# Tuning an antibody Fv against UPF0235 protein LCM4573_19250

The target is UPF0235 protein LCM4573_19250, from Pseudomonadota.

Target sequence (residues cited without a prefix): MSRPYSRQSDHVRLSIRLTPNARRDGFDEIEIGADGEAYLKARVTEVPEGGKANKALIVLLAGKLKRPKSSISILSGETARKKILRIDGDPEEIMERLEAALRG

Starting Fv (heavy chain H: and light chain L:, each numbered sequentially): VH: QVQLQQSDAELVKPGASVKISCKASGYNFTTRSMHWVKQKPEQGLEWIGYIFAYDGFTKYNEKFKGKATLTADKSSSTAYMQLNSLTSEDSAVYFCKMRRRNYWGQGTTLTVSS VL: DIVMTQSQKFMSTSLGNRVSVTCKASQNVEYLVAWFQQKPGQSPKTLIYSASNRASGVPDRFTGSGSGTDFTLTINNVQSEDLAEYFCQQNYFGSLTFGGGTKLEIK

The two are predicted to dock like this:
């Protein structure tokens, strides 16, 4: 079963499909893409231009995980809807919080 | 470059409390949890628990609930462990350590003498 | 709790030999095992993380292997400075547990 995150030695990688210009910020269900990979769907009210949607995504995720914004960065897909994010920290602790957030 | 500097050795009487410090430098203190480990002479290592300084979340080994209290001060990048109601069984070297980065403090020797 | 068992408390060997220290987990911990070296009066030093990755500055004569429940630290060409105690640690859950240690004696 594919999860949208993977354990690394010193961080977690999280796959996101971001929808800007939404009515409300939030996370949706996990999507299995055509490539067979899992993505966590996320919505932000911010516009995509100027990196505003990306900043809103980081704020949303930091709040949900109760972690500093500085621990979250975009590894790939900065201008794409499908993104890979890095969440710095101890992977086991991050994954526990991610699983709790996904169930809620 | 990462350093975990622990407070000096303590000699205390039974029934007292002690607070051991672990000052972190060389990384962002709020992005990594701080773990504490007990080592008695000629015995193994025992995990006590951890604190995540950003939100103050703690997790304890059940054996140490009520014995240990973990706190942190973000402004000084310092984690603390308070040990209460000390007995001779608490005499040990105590280490702070990072989980995945695997840096260890130098250890703080606690001697509880009646 | 995940119990980490090192069945050999003591091992004796000669300089230049190969020794293997074993560690067994009470349940599957994937590759999430670290190995530490501790000399008397010192804090532990990390040798291996994630079962097989050498920490920075560790000689390549130290190798780690295994996955699941069975893990091995192999020391090739044992040197006099390898006189120490060796511990495994699981990192699979939020808690940490350690093996009981294996003291390596040389001679």
């Amino acid at each position: 079963m594919s999860r949208p995150y993977s354990r690394q030695s010193d961080h977690v990688r999280l796959s996101i499909r971001l929808t800007p210009n939404a009515r409300r910020d939030g996370f949706d269900e996990i999507e299995i893409g055509a490539d067979g990979e899992a993505y966590l769907k996320a919505r932000v009210t911010e516009v995509p231009e100027g990196g505003k949607a990306n900043k809103a995504l980081i704020v949303l995720l930091a709040g949900k995980l109760k972690r500093p914004k500085s621990s979250i960065s975009i590894l790939s897909g900065e201008t794409a809807r499908k993104k890979i994010l890095r969440i710095d920290g101890d992977p086991e602790e991050i994954m526990e919080r991610l699983e709790a957030a996904l169930r809620g | 470059q990462v350093q975990l500097q622990q407070s000096d050795a303590e000699l205390v009487k039974p029934g007292a409390s002690v607070k051991i410090s672990c000052k972190a430098s060389g990384y962002n203190f709020t992005t990594r949890s701080m773990h504490w480990v007990k080592q008695k002479p000629e015995q193994g290592l025992e995990w006590i628990g951890y604190i995540f300084a950003y939100d103050g979340f703690t997790k304890y080994n059940e054996k140490f609930k009520g014995k240990a209290t973990l706190t942190a001060d973000k402004s000084s990048s310092t984690a603390y462990m308070q040990l209460n109601s000390l007995t001779s069984e608490d005499s040990a070297v105590y280490f702070c350590k990072m989980r995945r980065r695997n840096y260890w403090g130098q250890g703080t020797t606690l001697t509880v003498s009646s | 709790d995940i119990v980490m068992t090192q069945s050999q408390k003591f091992m004796s060997t000669s300089l230049g030999n190969r020794v293997s220290v074993t560690c067994k987990a009470s349940q599957n911990v994937e590759y999430l095992v670290a190995w530490f070296q501790q000399k008397p009066g010192q804090s532990p030093k990390t040798l291996i993380y994630s079962a097989s990755n050498r920490a920075s500055g560790v000689p390549d004569r130290f190798t780690g292997s295994g996955s699941g429940t069975d893990f091995t630290l192999t020391i090739n060409n044992v040197q006099s400075e390898d006189l120490a105690e060796y511990f495994c640690q699981q990192n699979y859950f939020g808690s940490l547990t350690f093996g009981g240690g294996t003291k390596l004696e040389i001679k």

All complexes here were modeled, and the binding outcomes are predictions from those models, not measurements.

## 1. H:T31→N + H:F57→L + L:Y92→L

This variant was predicted to bind far more loosely than the starting design, the first reference. H:T31 had made a backbone hydrogen bond to R67, while H:F57 grazed R97 and L:Y92 grazed R7 and E92. The variant had no reliable pose, so the loss could not be traced to one change.

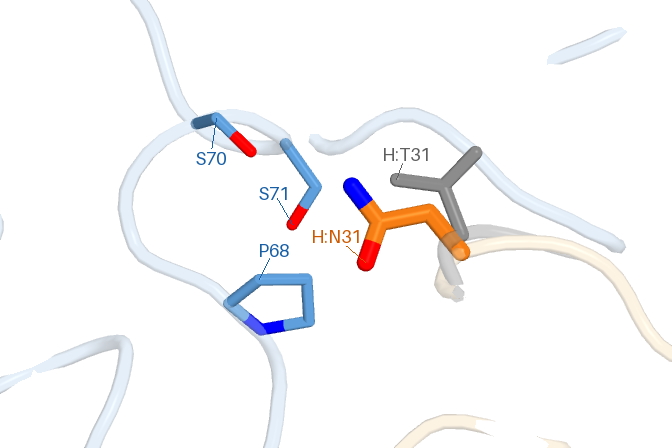
H:T31→N laid onto the reference pose near P68, S70 and S71, with the old side chain gray, the new one orange and target residues blue. Here and below, any dashes link polar atoms that lie close in one sampled model; the text counts only contacts that most of the models share.

## 2. H:R32→H + H:F52→Y + L:L32→R

Here the changes sharply lowered predicted binding. H:R32 had formed a salt bridge with D10 and rested on G89, H:F52 had packed against R67, and L:L32 against R7. No convincing complex emerged. Mostly neutral histidine may have weakened the pairing with D10, and L:R32 may have repelled R7, but neither was tested alone.

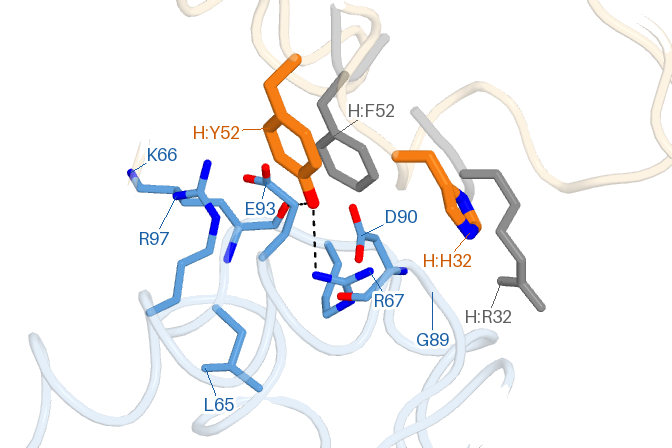
H:F52→Y and H:R32→H, with target residues including R67, G89 and D90.

## 3. L:G94→T

With this change, much of the predicted affinity was lost. L:G94, in CDR-L3, had no steady contact with the target, yet the threonine variant could not be placed with confidence. Contacts did not explain this. Glycine allows backbone angles that threonine resists, so the loop's shape may have depended on it.

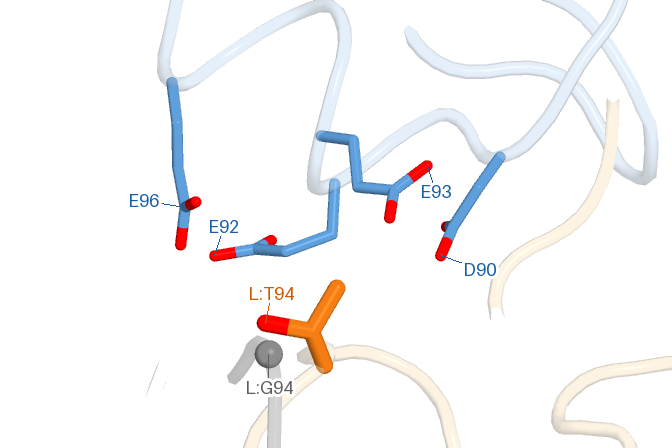
L:G94→T, with D90, E92, E93 and E96.

## 4. H:T31→N + H:F52→A + H:R101→L

This variant was expected to fall far short of the reference. Its pose was uncertain, leaving the fate of the backbone bond from H:31 to R67 unknown. Alanine removed the CDR-H2 ring that had lain against R67, a plausible cost. H:R101 had no lasting target contact, though its replacement could also have mattered.

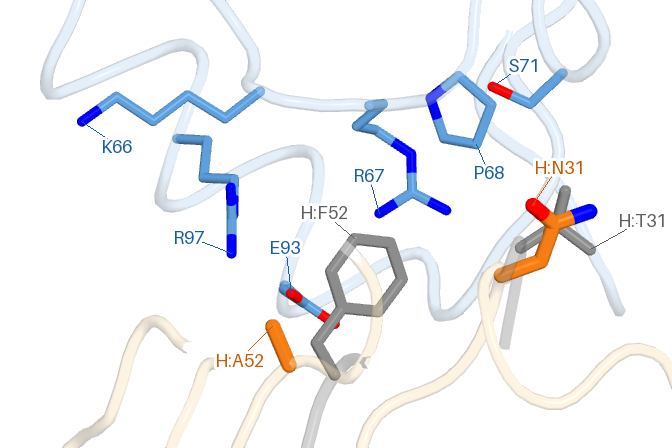
H:T31→N and H:F52→A, with target residues including R67, P68 and S71.

## 5. H:T31→N + L:G94→T

Relative to the reference, this pair probably bound much worse. It combined a change at the CDR-H1 contact with R67 and one away from direct contact, and gave no dependable pose. Because L:G94→T had already done similar damage alone, the result said little about asparagine at H:31.

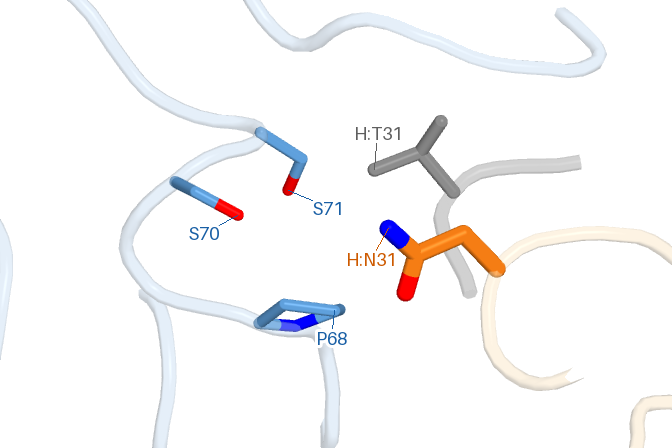
H:T31→N, with P68, S70 and S71.

## 6. H:R100→F

This change seemed to hurt badly in the prediction. H:R100, in CDR-H3, had formed a salt bridge with E92, packed on P91, hydrogen-bonded to the backbones of Q8 and S9, and bonded to D90 through its own backbone. It also sat near the like charge of R7. Phenylalanine left the complex unresolved, perhaps because a rigid, bulky ring fitted poorly in such polar surroundings.

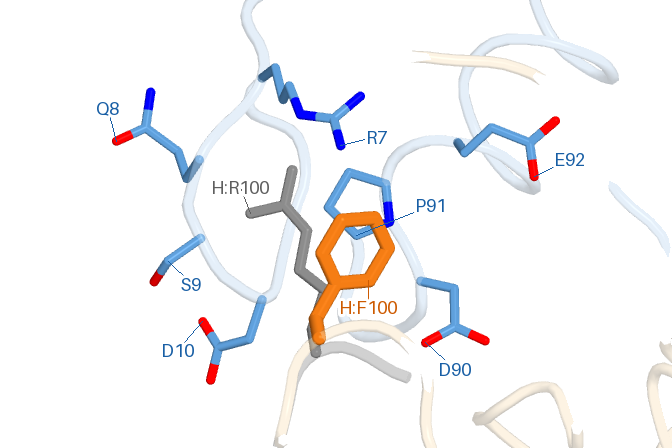
H:R100→F, with R7 through D10 and D90 through E92.

## 7. L:F93→R

This variant was predicted to bind far more tightly and became the reference. Both the old phenylalanine and the new arginine only brushed E92, so direct contacts did not account for the gain. A positive charge in CDR-L3 may have complemented the acidic stretch around E92 at longer range, although no salt bridge from it appeared.

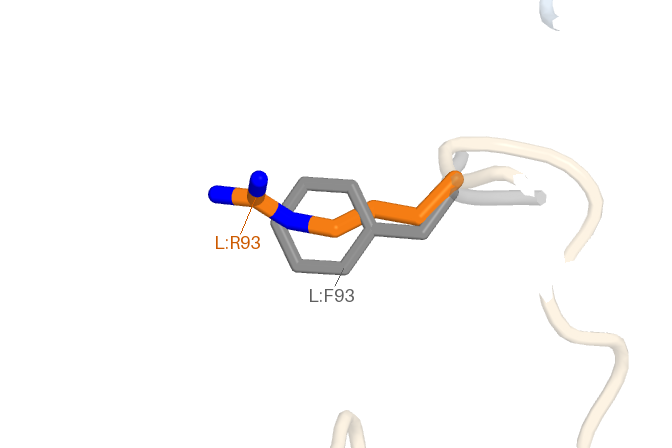
L:F93→R, with no target residue near enough to be drawn.

## 8. H:T31→S + H:F52→D + H:R99→Y

Here the changes greatly reduced predicted binding, and the reference stayed. H:R99 had packed on D90 and E92 and formed salt bridges with E92 and E93, which tyrosine could not replace. Aspartate removed the H:F52 ring from R67 and P68, while serine altered the residue whose backbone held R67. With no trustworthy pose, their shares of the loss remained unknown.

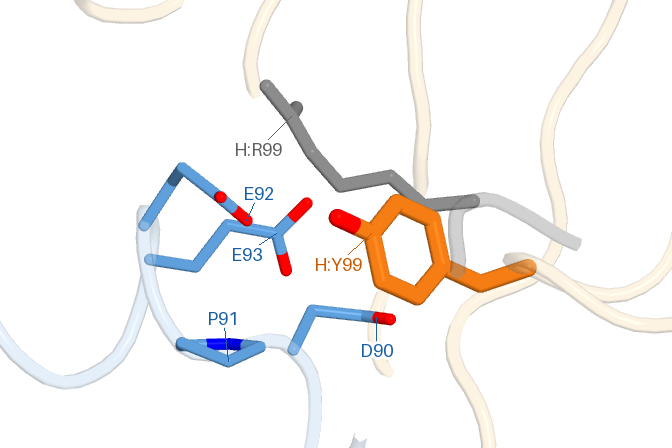
H:R99→Y laid onto the reference pose, with D90, P91, E92 and E93.

## 9. H:R100→A + L:L32→Y

With these changes, some predicted affinity was lost. H:A100 kept the backbone hydrogen bond to D90 but gave up arginine's contacts with S9, P91 and E92, along with its closeness to the positive R7. L:Y32 packed on R7 as leucine had. The pose survived, suggesting that it did not strictly need a long side chain at H:100.

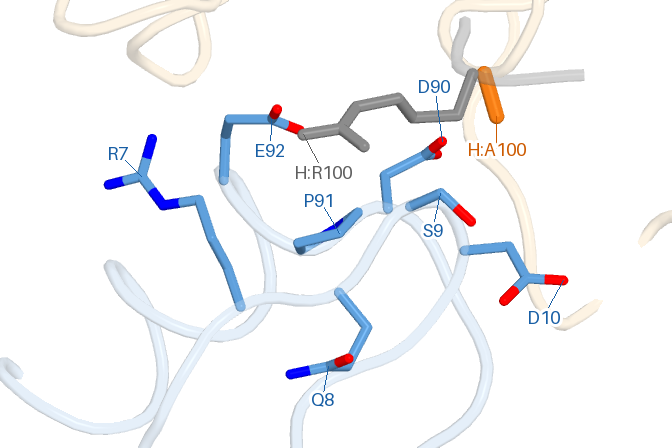
H:R100→A, with target residues including R7, S9, D90 and E92.

## 10. L:L32→Y

Given this change alone, the variant was expected to trail the reference by a wide margin. Leucine had packed on R7, but with tyrosine the model found no secure arrangement. The same tyrosine had fared less badly alongside H:A100. Both positions lay near R7, so tyrosine and H:R100 may have competed for space.

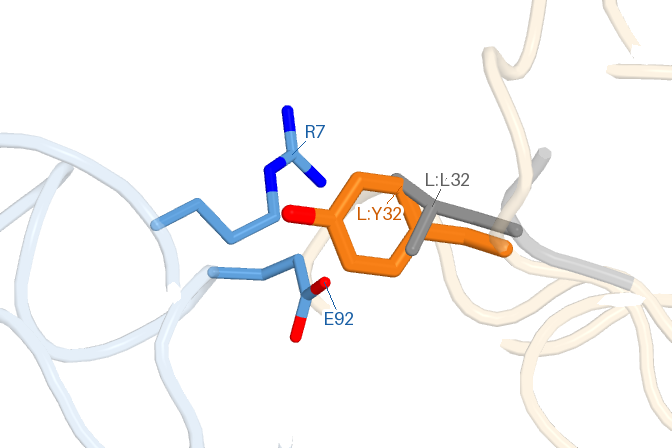
L:L32→Y laid onto the reference pose, with R7 and E92.

## 11. H:R32→G + H:R99→K + L:Y92→F

Compared with the reference, this variant probably bound far worse. H:R32 had made salt bridges with D10 and D88 and hydrogen bonds to the backbones of D10 and G89, and glycine removed that side chain entirely. Lysine kept the charge facing E92 and E93 but lacked arginine's broad hydrogen-bonding tip. L:Y92 had made only glancing contacts. The pose was too uncertain to separate these effects.

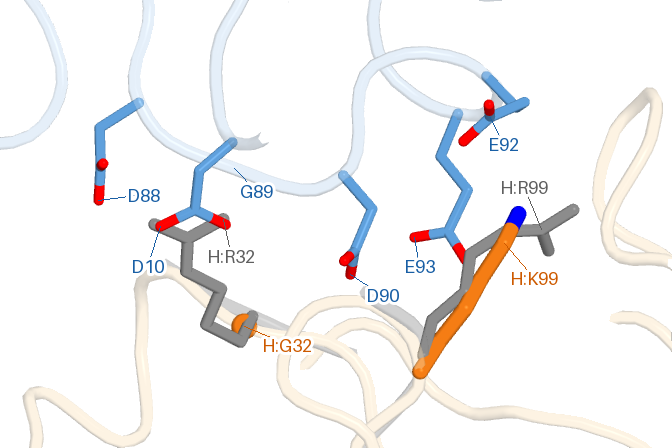
H:R99→K and H:R32→G laid onto the reference pose, with target residues including D10, D88, E92 and E93.

## 12. H:R99→E + L:L32→V + L:N91→R

These changes seemed to do heavy damage to predicted binding, and no clear pose remained. Glutamate reversed the charge that had paired with E92 and E93, making repulsion a likely contributor. Valine shortened the residue packed against R7, and arginine added bulk and charge where L:N91 had lightly touched R7 and E92.

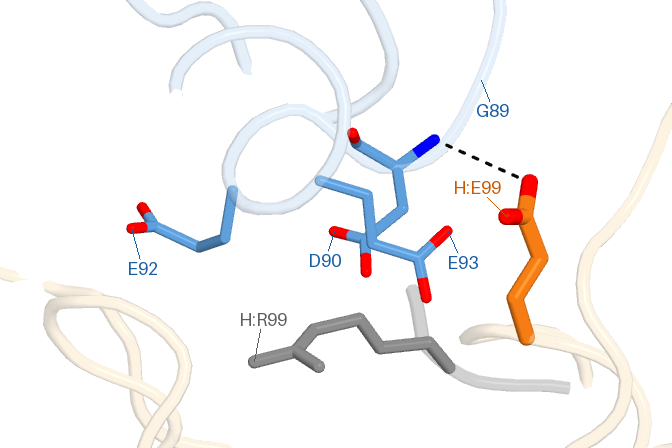
H:R99→E, with G89, D90, E92 and E93.

## 13. H:Y54→W + H:R99→V + L:E30→G

This variant was predicted to be a much looser binder, with no settled position on the target. Tryptophan enlarged the ring that had lain across K66, R67 and P68, and valine could not supply the salt bridges of H:R99. L:E30 had no regular target contact. Every replacement of H:R99 had now accompanied a large loss, though always with other changes.

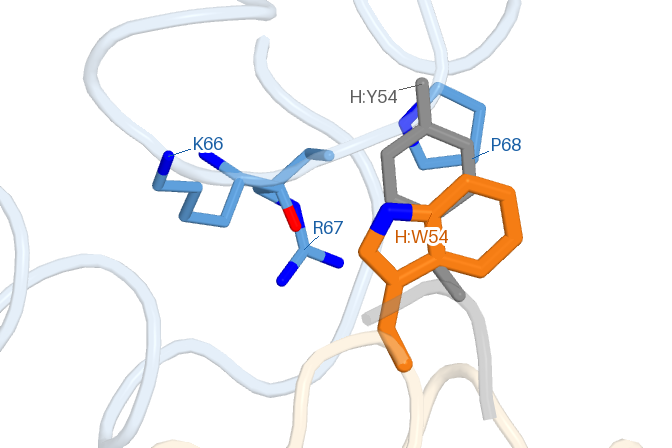
H:Y54→W, with K66, R67 and P68.

## 14. H:T31→N + H:R100→A

Here the pair raised predicted binding and became the reference. H:N31 kept the backbone bond to R67, while adding packing on S71 and a hydrogen bond to D88. H:A100 packed against D10 and D90 and kept its backbone bond to D90. The gain came despite losing the salt bridges from H:100 to E92 and from H:K59 to E96, and a hydrogen bond from H:S33 to D90.

Asparagine's longer polar reach and relief of the like charge near R7 may both have helped. Each change had appeared only in losing combinations before, and neither could take the credit alone.

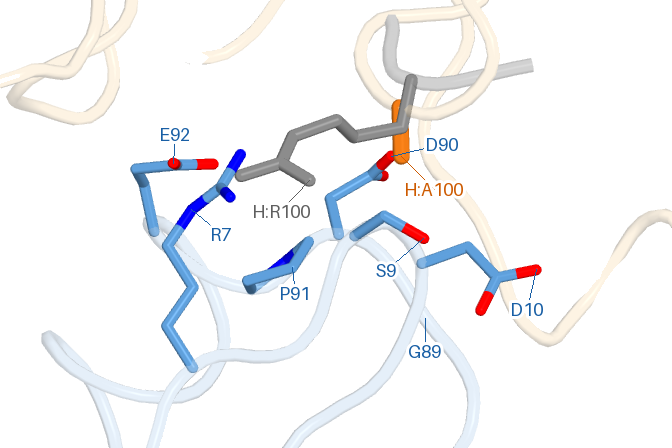
H:R100→A, with target residues including R7, D10, D90 and E92.

## 15. H:T30→L + H:R32→Y + L:L32→Y

Given these changes, the variant was expected to surpass the reference, and it was carried forward. H:Y32 packed on D10, D88 and G89 and kept a hydrogen bond to the D10 backbone. It gave up arginine's salt bridge to D88 and bond to the G89 backbone, but also removed a like charge near R86. H:L30 just skimmed P68, as threonine had, and L:Y32 packed on R7.

Elsewhere, H:R101 gained a salt bridge with D10, and the backbones of L:N91 and L:Y92 bonded to R7. H:N31 lost its bond to D88, and H:R99 lost packing on D90 and E93. The gain could not be assigned to one change, but tolerance of L:Y32 fitted the idea that H:A100 had made room.

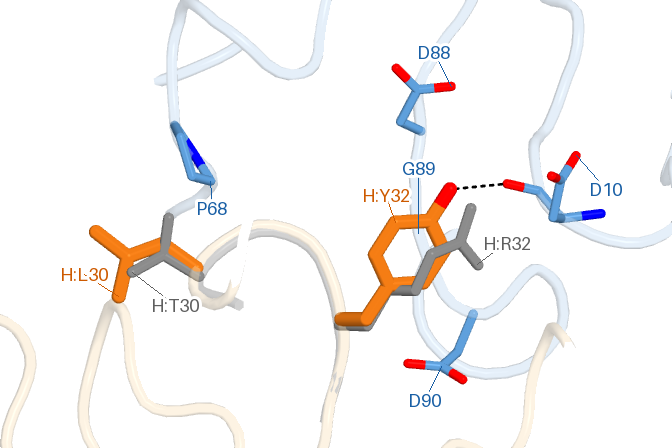
H:R32→Y and H:T30→L, with D10, P68, D88, G89 and D90.

## The final design

Variant 15 was the best overall, with a confidently modeled interface and far stronger predicted binding than the start. It carried H:T30→L + H:T31→N + H:R32→Y + H:R100→A + L:L32→Y + L:F93→R.

Final sequence: VH: QVQLQQSDAELVKPGASVKISCKASGYNFLNYSMHWVKQKPEQGLEWIGYIFAYDGFTKYNEKFKGKATLTADKSSSTAYMQLNSLTSEDSAVYFCKMRARNYWGQGTTLTVSS VL: DIVMTQSQKFMSTSLGNRVSVTCKASQNVEYYVAWFQQKPGQSPKTLIYSASNRASGVPDRFTGSGSGTDFTLTINNVQSEDLAEYFCQQNYRGSLTFGGGTKLEIK

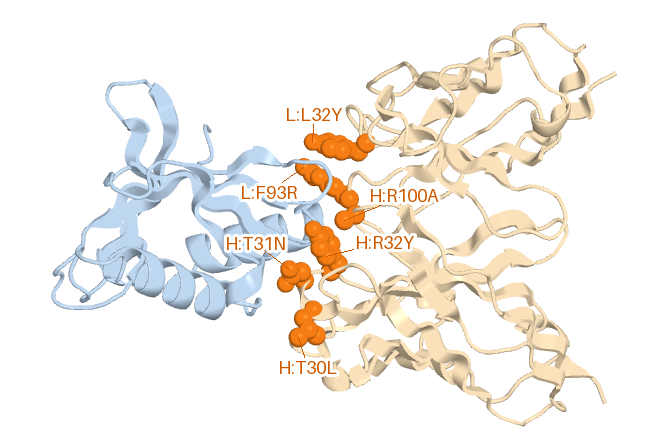
The whole final complex, with the target pale blue, the binder pale orange and side chains that differ from the start as orange spheres.

## What this target wants from a binder

The predictions favor positive charge facing the target's acidic residues, with H:R99 on E92 and H:R101 on D10. They also favor arginine at L:93, the only change that helped on its own. Nearby, small H:S33 and H:A100 held D90 through their backbones, while H:S33 and H:Y50 engaged E93.

Aromatic rings carried much of the remaining interface: H:F52 and H:Y54 against the loop around R67, H:Y32 across D10, D88 and G89, and L:Y32 on R7. Polar partners completed it, with H:N31 at R67 and S71, H:D55 pairing with R97, and the CDR-L3 backbone holding R7.

The models argue against phenylalanine at H:100, threonine in place of L:G94, and tyrosine at L:32 while H:100 is still arginine. Replacing H:R99 or H:F52 also looks risky, although that evidence came only from combined changes.